The target is the MPN domain-containing protein from Dehalococcoidia bacterium DG_22.

Target sequence: MFTIEKHYIDEMIAHAHQEGPIECCGVLGGRDGRVLKLYQATNAEHSRYCYNIESQDLFRINRECEENGWQFLAIYHSHPDSQAYPSPTDVRLAALWPDSLYFIVSLLSPEDPEVRAFRIRDGEVTEETIEIV

Starting nanobody, numbered sequentially along the chain: QVQLVQSGGGLVQAGGSLRLSCAASVRLPFNTIMGWYRQAPGKQRELVADILSDGSTYYADSGKGRFTISRDNAKNTVYLQMNRLKPEDTAVYYCHARLLSESGESAWGQGTQVTVSS

Backbone model:
């Protein structure tokens, strides 16, 4: 189970709407498993990675996290036209990010956005329960 | 826990060059940010340079144009080439790796002293 304040979920959804019809991406930073900041980032479009963060955004986020003593707790990205579940491409690419937590925002039903979280290890997808507070 | 082992450093005259090396104990995930920080006596630790596996880099102003970060992904090693060294570059230099996990903290090397004499 992963605990997160509602406004961060709302921010992910808002970011997904803003970038639709393209996939958005970003980072959840914080400490001791507690999200303290959501970083909206730029999707590097030459990649099939729907959550491939532009390198300069990633460097900027890293610097801020080091200044505050924060960790990268999770990455998020959106699925403008599909369910909130890792695609076969997401699963293959997750092999490059072991033990990472992935939030996926689906706008398949734009009026009823869905947010789910997953861990992907060795091709195995395990859903993480989100506790919104 | 990833361990970062540093080598290089030492005493050099102003205008000289040094190369620092930092090897990770295990193969790091693709897109792991690696970099170099430094801390002079009585000052806060500051970023020197960052690098991604694809070769993308970021340089802080203090060493821009004089320092070059590079990475050998096959050896899990990052390098910092420091040219035209100044006394102001005297500091302990730390290798750093950003890990992506809910429990993961950054990994830091043990530090290496660089002393630039006038």

Every structure and binding outcome here is computed, not measured.

Q: In the binder, CDR2's L52 rests against target S55, L58 and F59. CDR3's R98 touches target F72, hydrogen-bonds to N62 and the W70 backbone, and salt-bridges to E66. How do L52I and R98Y change predicted affinity?

A: Predicted affinity falls sharply, and no reliable binding pose emerges. Tyrosine cannot make the salt bridge, a plausible cause, though L52I may contribute.

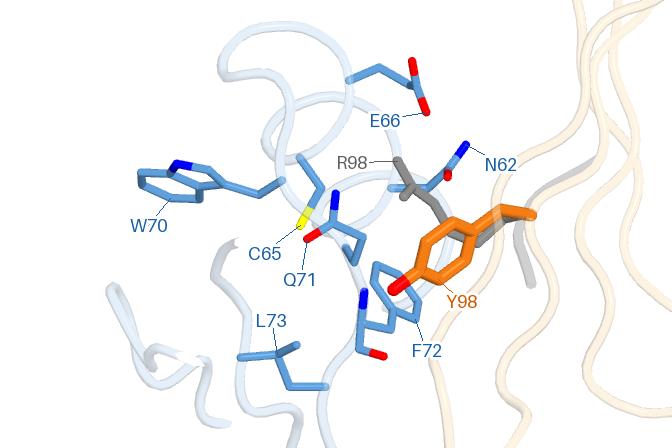
R98Y overlaid on the earlier pose near target N62, E66 and W70, with the old side chain gray, the new one orange and target residues blue. Only one of the repeated predictions is pictured each time, with dashes for its possible hydrogen bonds; the discussion ignores those that don't recur across predictions.

Q: CDR1's I33 sits against target L58, F59 and N62, while CDR3's H96 hydrogen-bonds to target E66. Does the I33W/H96Y variant bind more or less avidly than the starting design?

A: Far less avidly, the prediction says. W33 trades target F59 for F72 and W97, Y96 bonds to target N62 instead of E66, and binder T57 loses its backbone bond to target Q56. The larger rings may push the interface out of register.

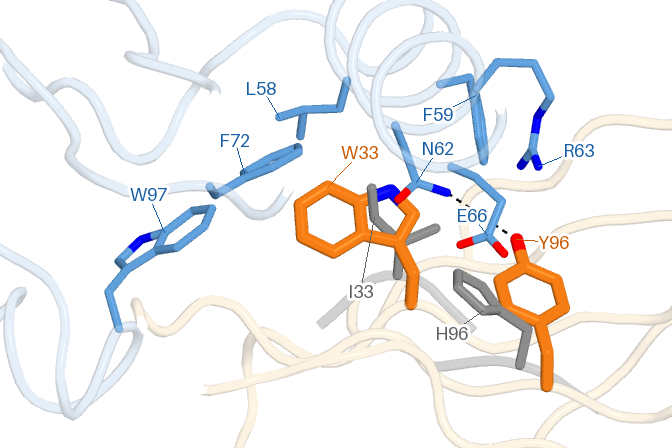
I33W and H96Y among target F59, N62, E66, F72 and W97.

Q: Binder I33 touches target L58, F59 and N62, whereas CDR2's I51 only grazes F59. Is the I33N/I51W variant a stronger or weaker binder?

A: Much weaker in the model, with no dependable pose. Losing a nonpolar contact or crowding CDR2 with tryptophan could each be responsible.

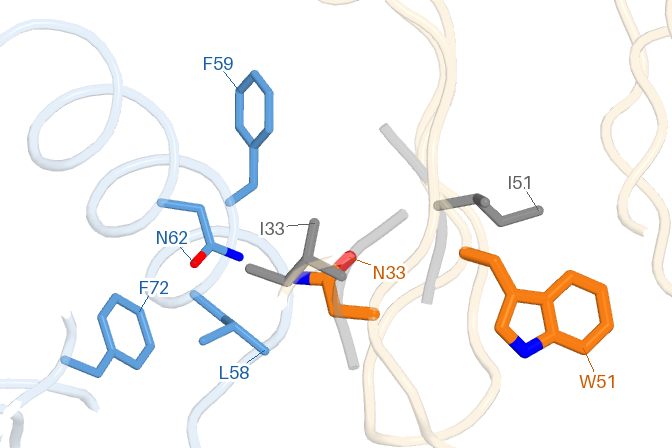
I33N and I51W with target L58, F59, N62 and F72.

Q: CDR3's L100 lies against target F72 and W97, and its backbone bonds to target S100. What happens to predicted affinity when L100Q joins I33T, at the contact with target L58, F59 and N62?

A: It holds about steady, and neither swap is kept. T33 still touches target F59, Q100 retains F72 and W97, and both hydrogen-bond to N62, which binder R98 no longer does. Gains and losses may cancel.

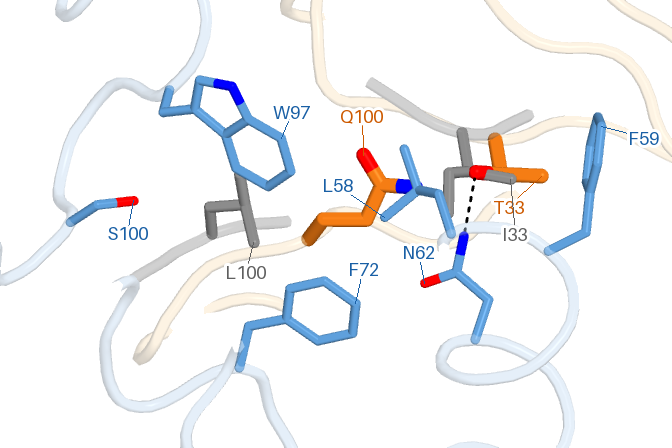
L100Q and I33T around target F59, N62, F72 and W97.

Q: Does I33K alone, replacing the isoleucine against target L58, F59 and N62, make binding more or less avid?

A: Far less avid, as computed, and the pose is uncertain. A charged side chain probably suits this largely nonpolar patch poorly.

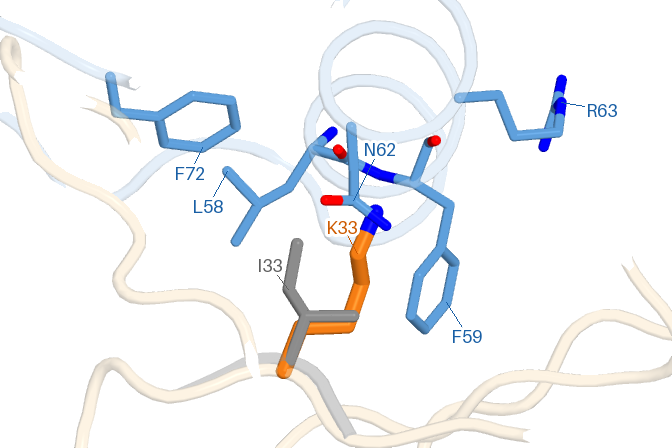
I33K overlaid on the earlier pose beside target L58, F59 and N62.

Q: CDR2's D50 touches target F59, and CDR3's S101 skims target F72, L73 and D99. Is the D50S/S101A variant stronger or weaker?

A: Neither: predicted binding is about on par, so the starting design stays. S50 still meets target F59 and A101 remains peripheral, suggesting that neither original side chain is essential.

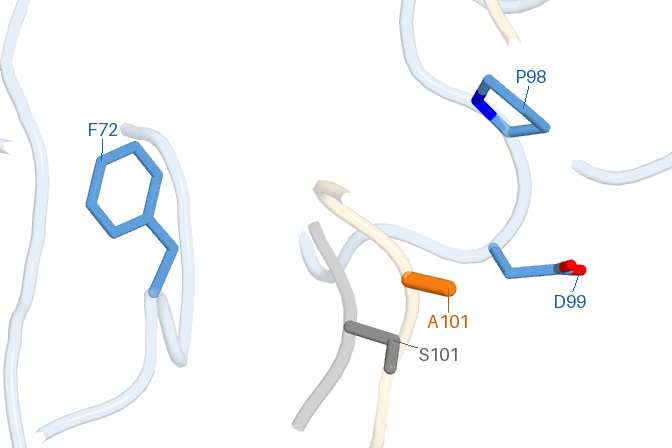
S101A near target F72, P98 and D99.

Q: CDR2's Y58 leans on target F59 and R63, while binder R98 engages target N62, E66, W70 and F72. How does predicted affinity respond to Y58D with R98K?

A: It rises, making this the best design so far. D58 keeps target F59 and forms a salt bridge with R63. K98 preserves the links to target E66 and W70, while binder E102 gains a backbone hydrogen bond with target F72. Either the new charge pair or a better-seated CDR3 could explain the gain, and this variant cannot separate them.

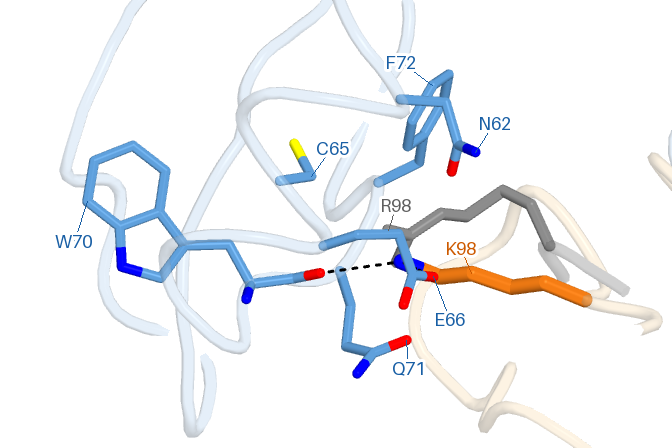
R98K with target N62, E66, W70 and F72.

Q: CDR2's S56 hydrogen-bonds to target S55 and touches F59, and CDR3's S106 hydrogen-bonds to target E66. Does adding S56I and S106T give more or less avid binding than the best design so far?

A: Less avid, by prediction. I56 merely rests against target S55, and T106 makes no lasting contact. Losing the serines' hydrogen bonds probably hurts, even though binder D54 picks up the bond to S55.

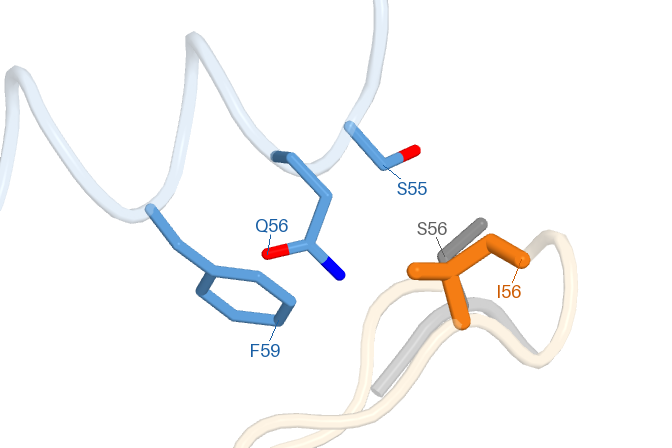
S56I beside target S55, Q56 and F59.

Q: In CDR1, F30 touches target L96, while N31 contacts target W97 and bonds backbone to backbone with L96. Is the F30M/N31S variant stronger or weaker?

A: Its modelled binding is about the same, and it is set aside. M30 still meets target L96 and S31 meets W97, which suggests some tolerance here. Binder D58's salt bridge disappears without an evident net cost.

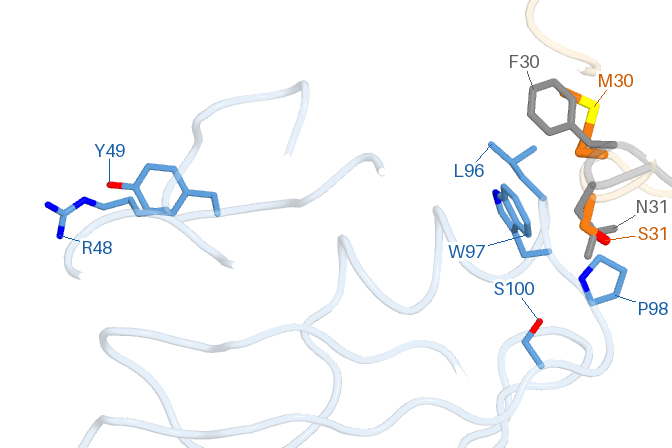
N31S and F30M near target L96, W97 and P98.

Q: Binder D58 touches target F59 and pairs with R63, and CDR3's G104 brushes target Q71. What do D58I and G104Q do to predicted affinity?

A: It drops steeply. I58 keeps target F59 but leaves R63, and Q104 settles against target Q71. Leaving R63 may be costly, as may replacing a flexible loop glycine.

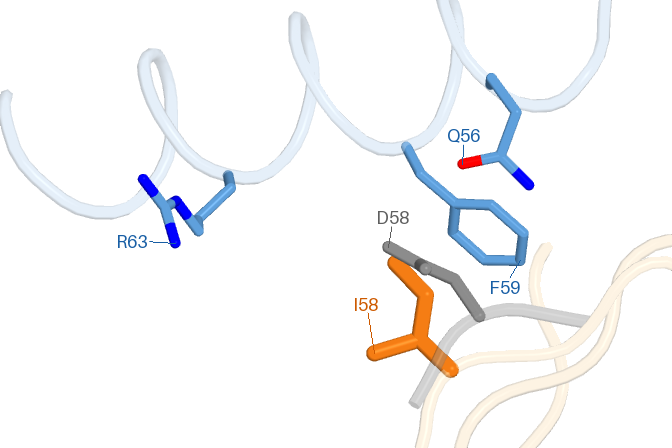
D58I with target Q56, F59 and R63.

Q: CDR2's S53 has no persistent target contact, while binder L100 nestles among target N62, F72 and W97. Does the S53N/L100D variant bind more or less avidly?

A: It is expected to bind far less avidly, and no trustworthy pose appears. Burying a carboxylate beside aromatic rings is the likelier problem, although S53N is not tested separately.

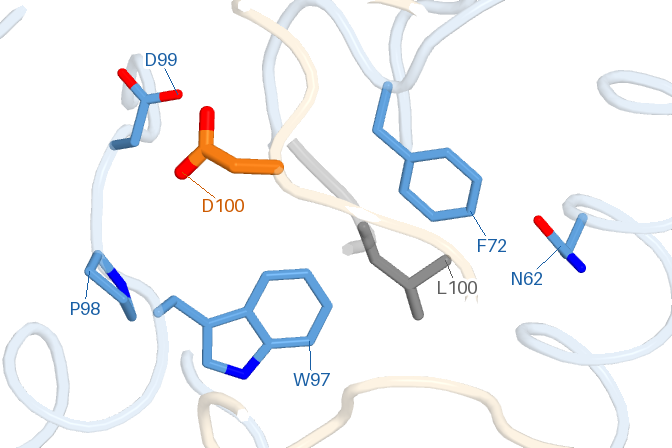
L100D overlaid on the earlier pose among target N62, F72 and W97.

Q: Binder F30 rests on target L96. Is the F30N variant stronger or weaker than the best design so far?

A: Neither, as modelled, so F30 stays. N30 still reaches target L96, implying that this contact needs no aromatic ring.

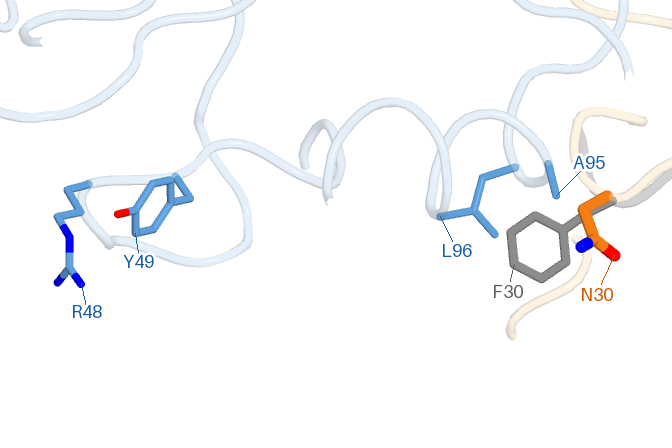
F30N beside target A95 and L96.

Q: Binder D58 contacts target F59 and salt-bridges to R63. How does predicted affinity change with D58Y, which restores tyrosine while retaining K98?

A: It rises, giving a new best design so far. Y58 lies against both target F59 and R63, and its broad ring seems worth more than the salt bridge. The earlier gain therefore appears to come from R98K.

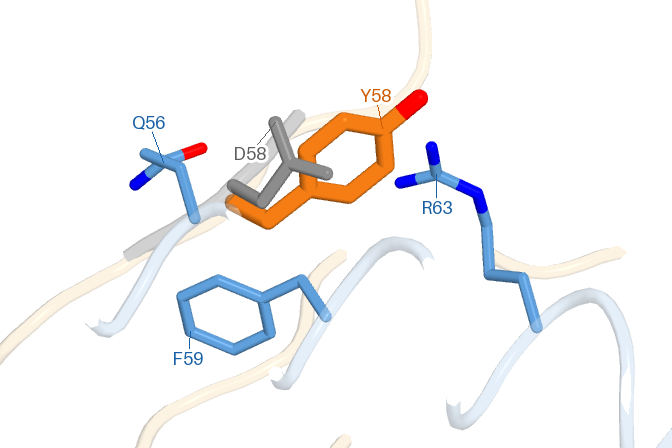
D58Y with target Q56, F59 and R63.

Q: Binder I33 now touches target F59 and N62. With K98 in place, does the I33K variant bind more or less avidly?

A: Less avidly, the model indicates. K33 reaches the same residues, but binder Y37 loses its hydrogen bond to target E66, and binder S56 leaves target F59. Accommodating the charge may disturb these neighbors.

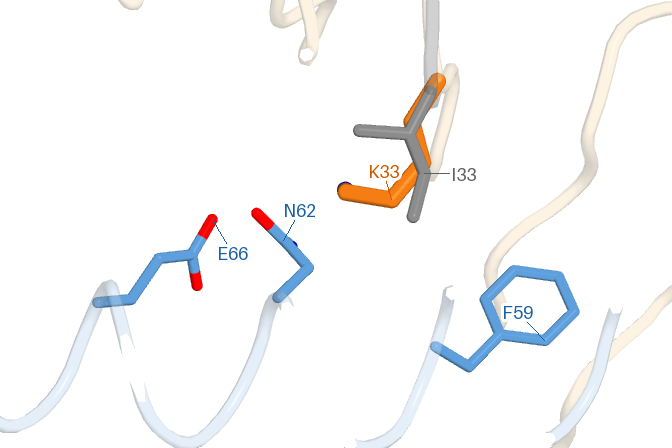
I33K near target F59, N62 and E66.

Q: Binder F30 contacts target L96, and binder I51 scarcely reaches target F59. Is the F30I/I51M variant stronger or weaker?

A: Weaker, by prediction. I30 touches target L96 and P98, while M51 stays marginal. Binder P29 loses target P98, and binder N31 loses its backbone bond to L96. CDR1 may shift unfavorably, but the contacts do not settle which swap is responsible.

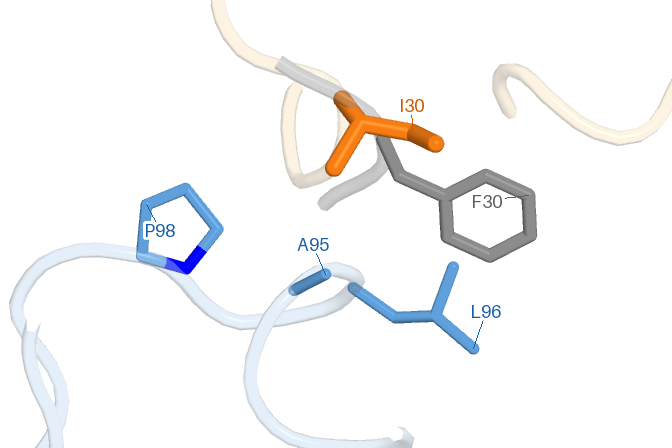
F30I beside target A95, L96 and P98.

The best design overall differs from the start only by R98K, yet is predicted to bind far better: QVQLVQSGGGLVQAGGSLRLSCAASVRLPFNTIMGWYRQAPGKQRELVADILSDGSTYYADSGKGRFTISRDNAKNTVYLQMNRLKPEDTAVYYCHAKLLSESGESAWGQGTQVTVSS

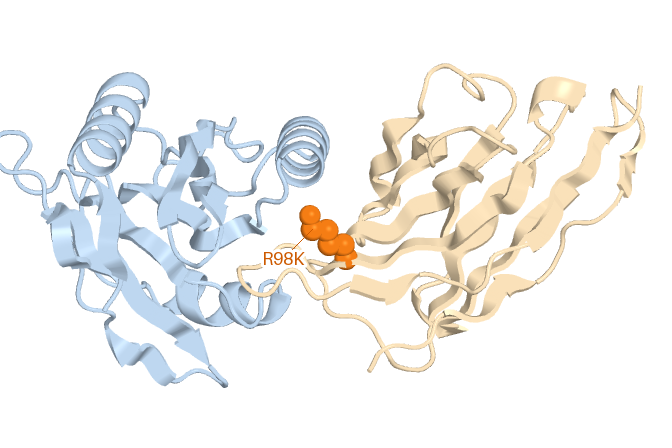
The final complex, with the target pale blue, the binder pale orange and the R98K side chain as orange spheres.

The predictions favor a positive charge at binder position 98 facing target E66, with lysine well ahead of arginine. Both make the salt bridge, so lysine's advantage may be its slimmer tip, which could let binder S101 and E102 form backbone hydrogen bonds with target F72. E102 also pairs with target R119.

Around target F59, the favored design has nonpolar I33 and L52, a small hydrogen-bonding S56, and an aromatic Y58 that also covers target R63. Binder L100 suits target F72 and W97, although uncharged glutamine is tolerated there alongside threonine at 33. Binder positions 30, 31, 50 and 101 accept some swaps without predicted gain.

The clearest things to avoid are lysine at binder position 33 and trading Y58 for aspartate. Tryptophan or asparagine at 33, tyrosine at 96 or 98, isoleucine at 30, 56 or 58, and aspartate at 100 also look unfavorable in the predictions, though each appears only alongside another swap.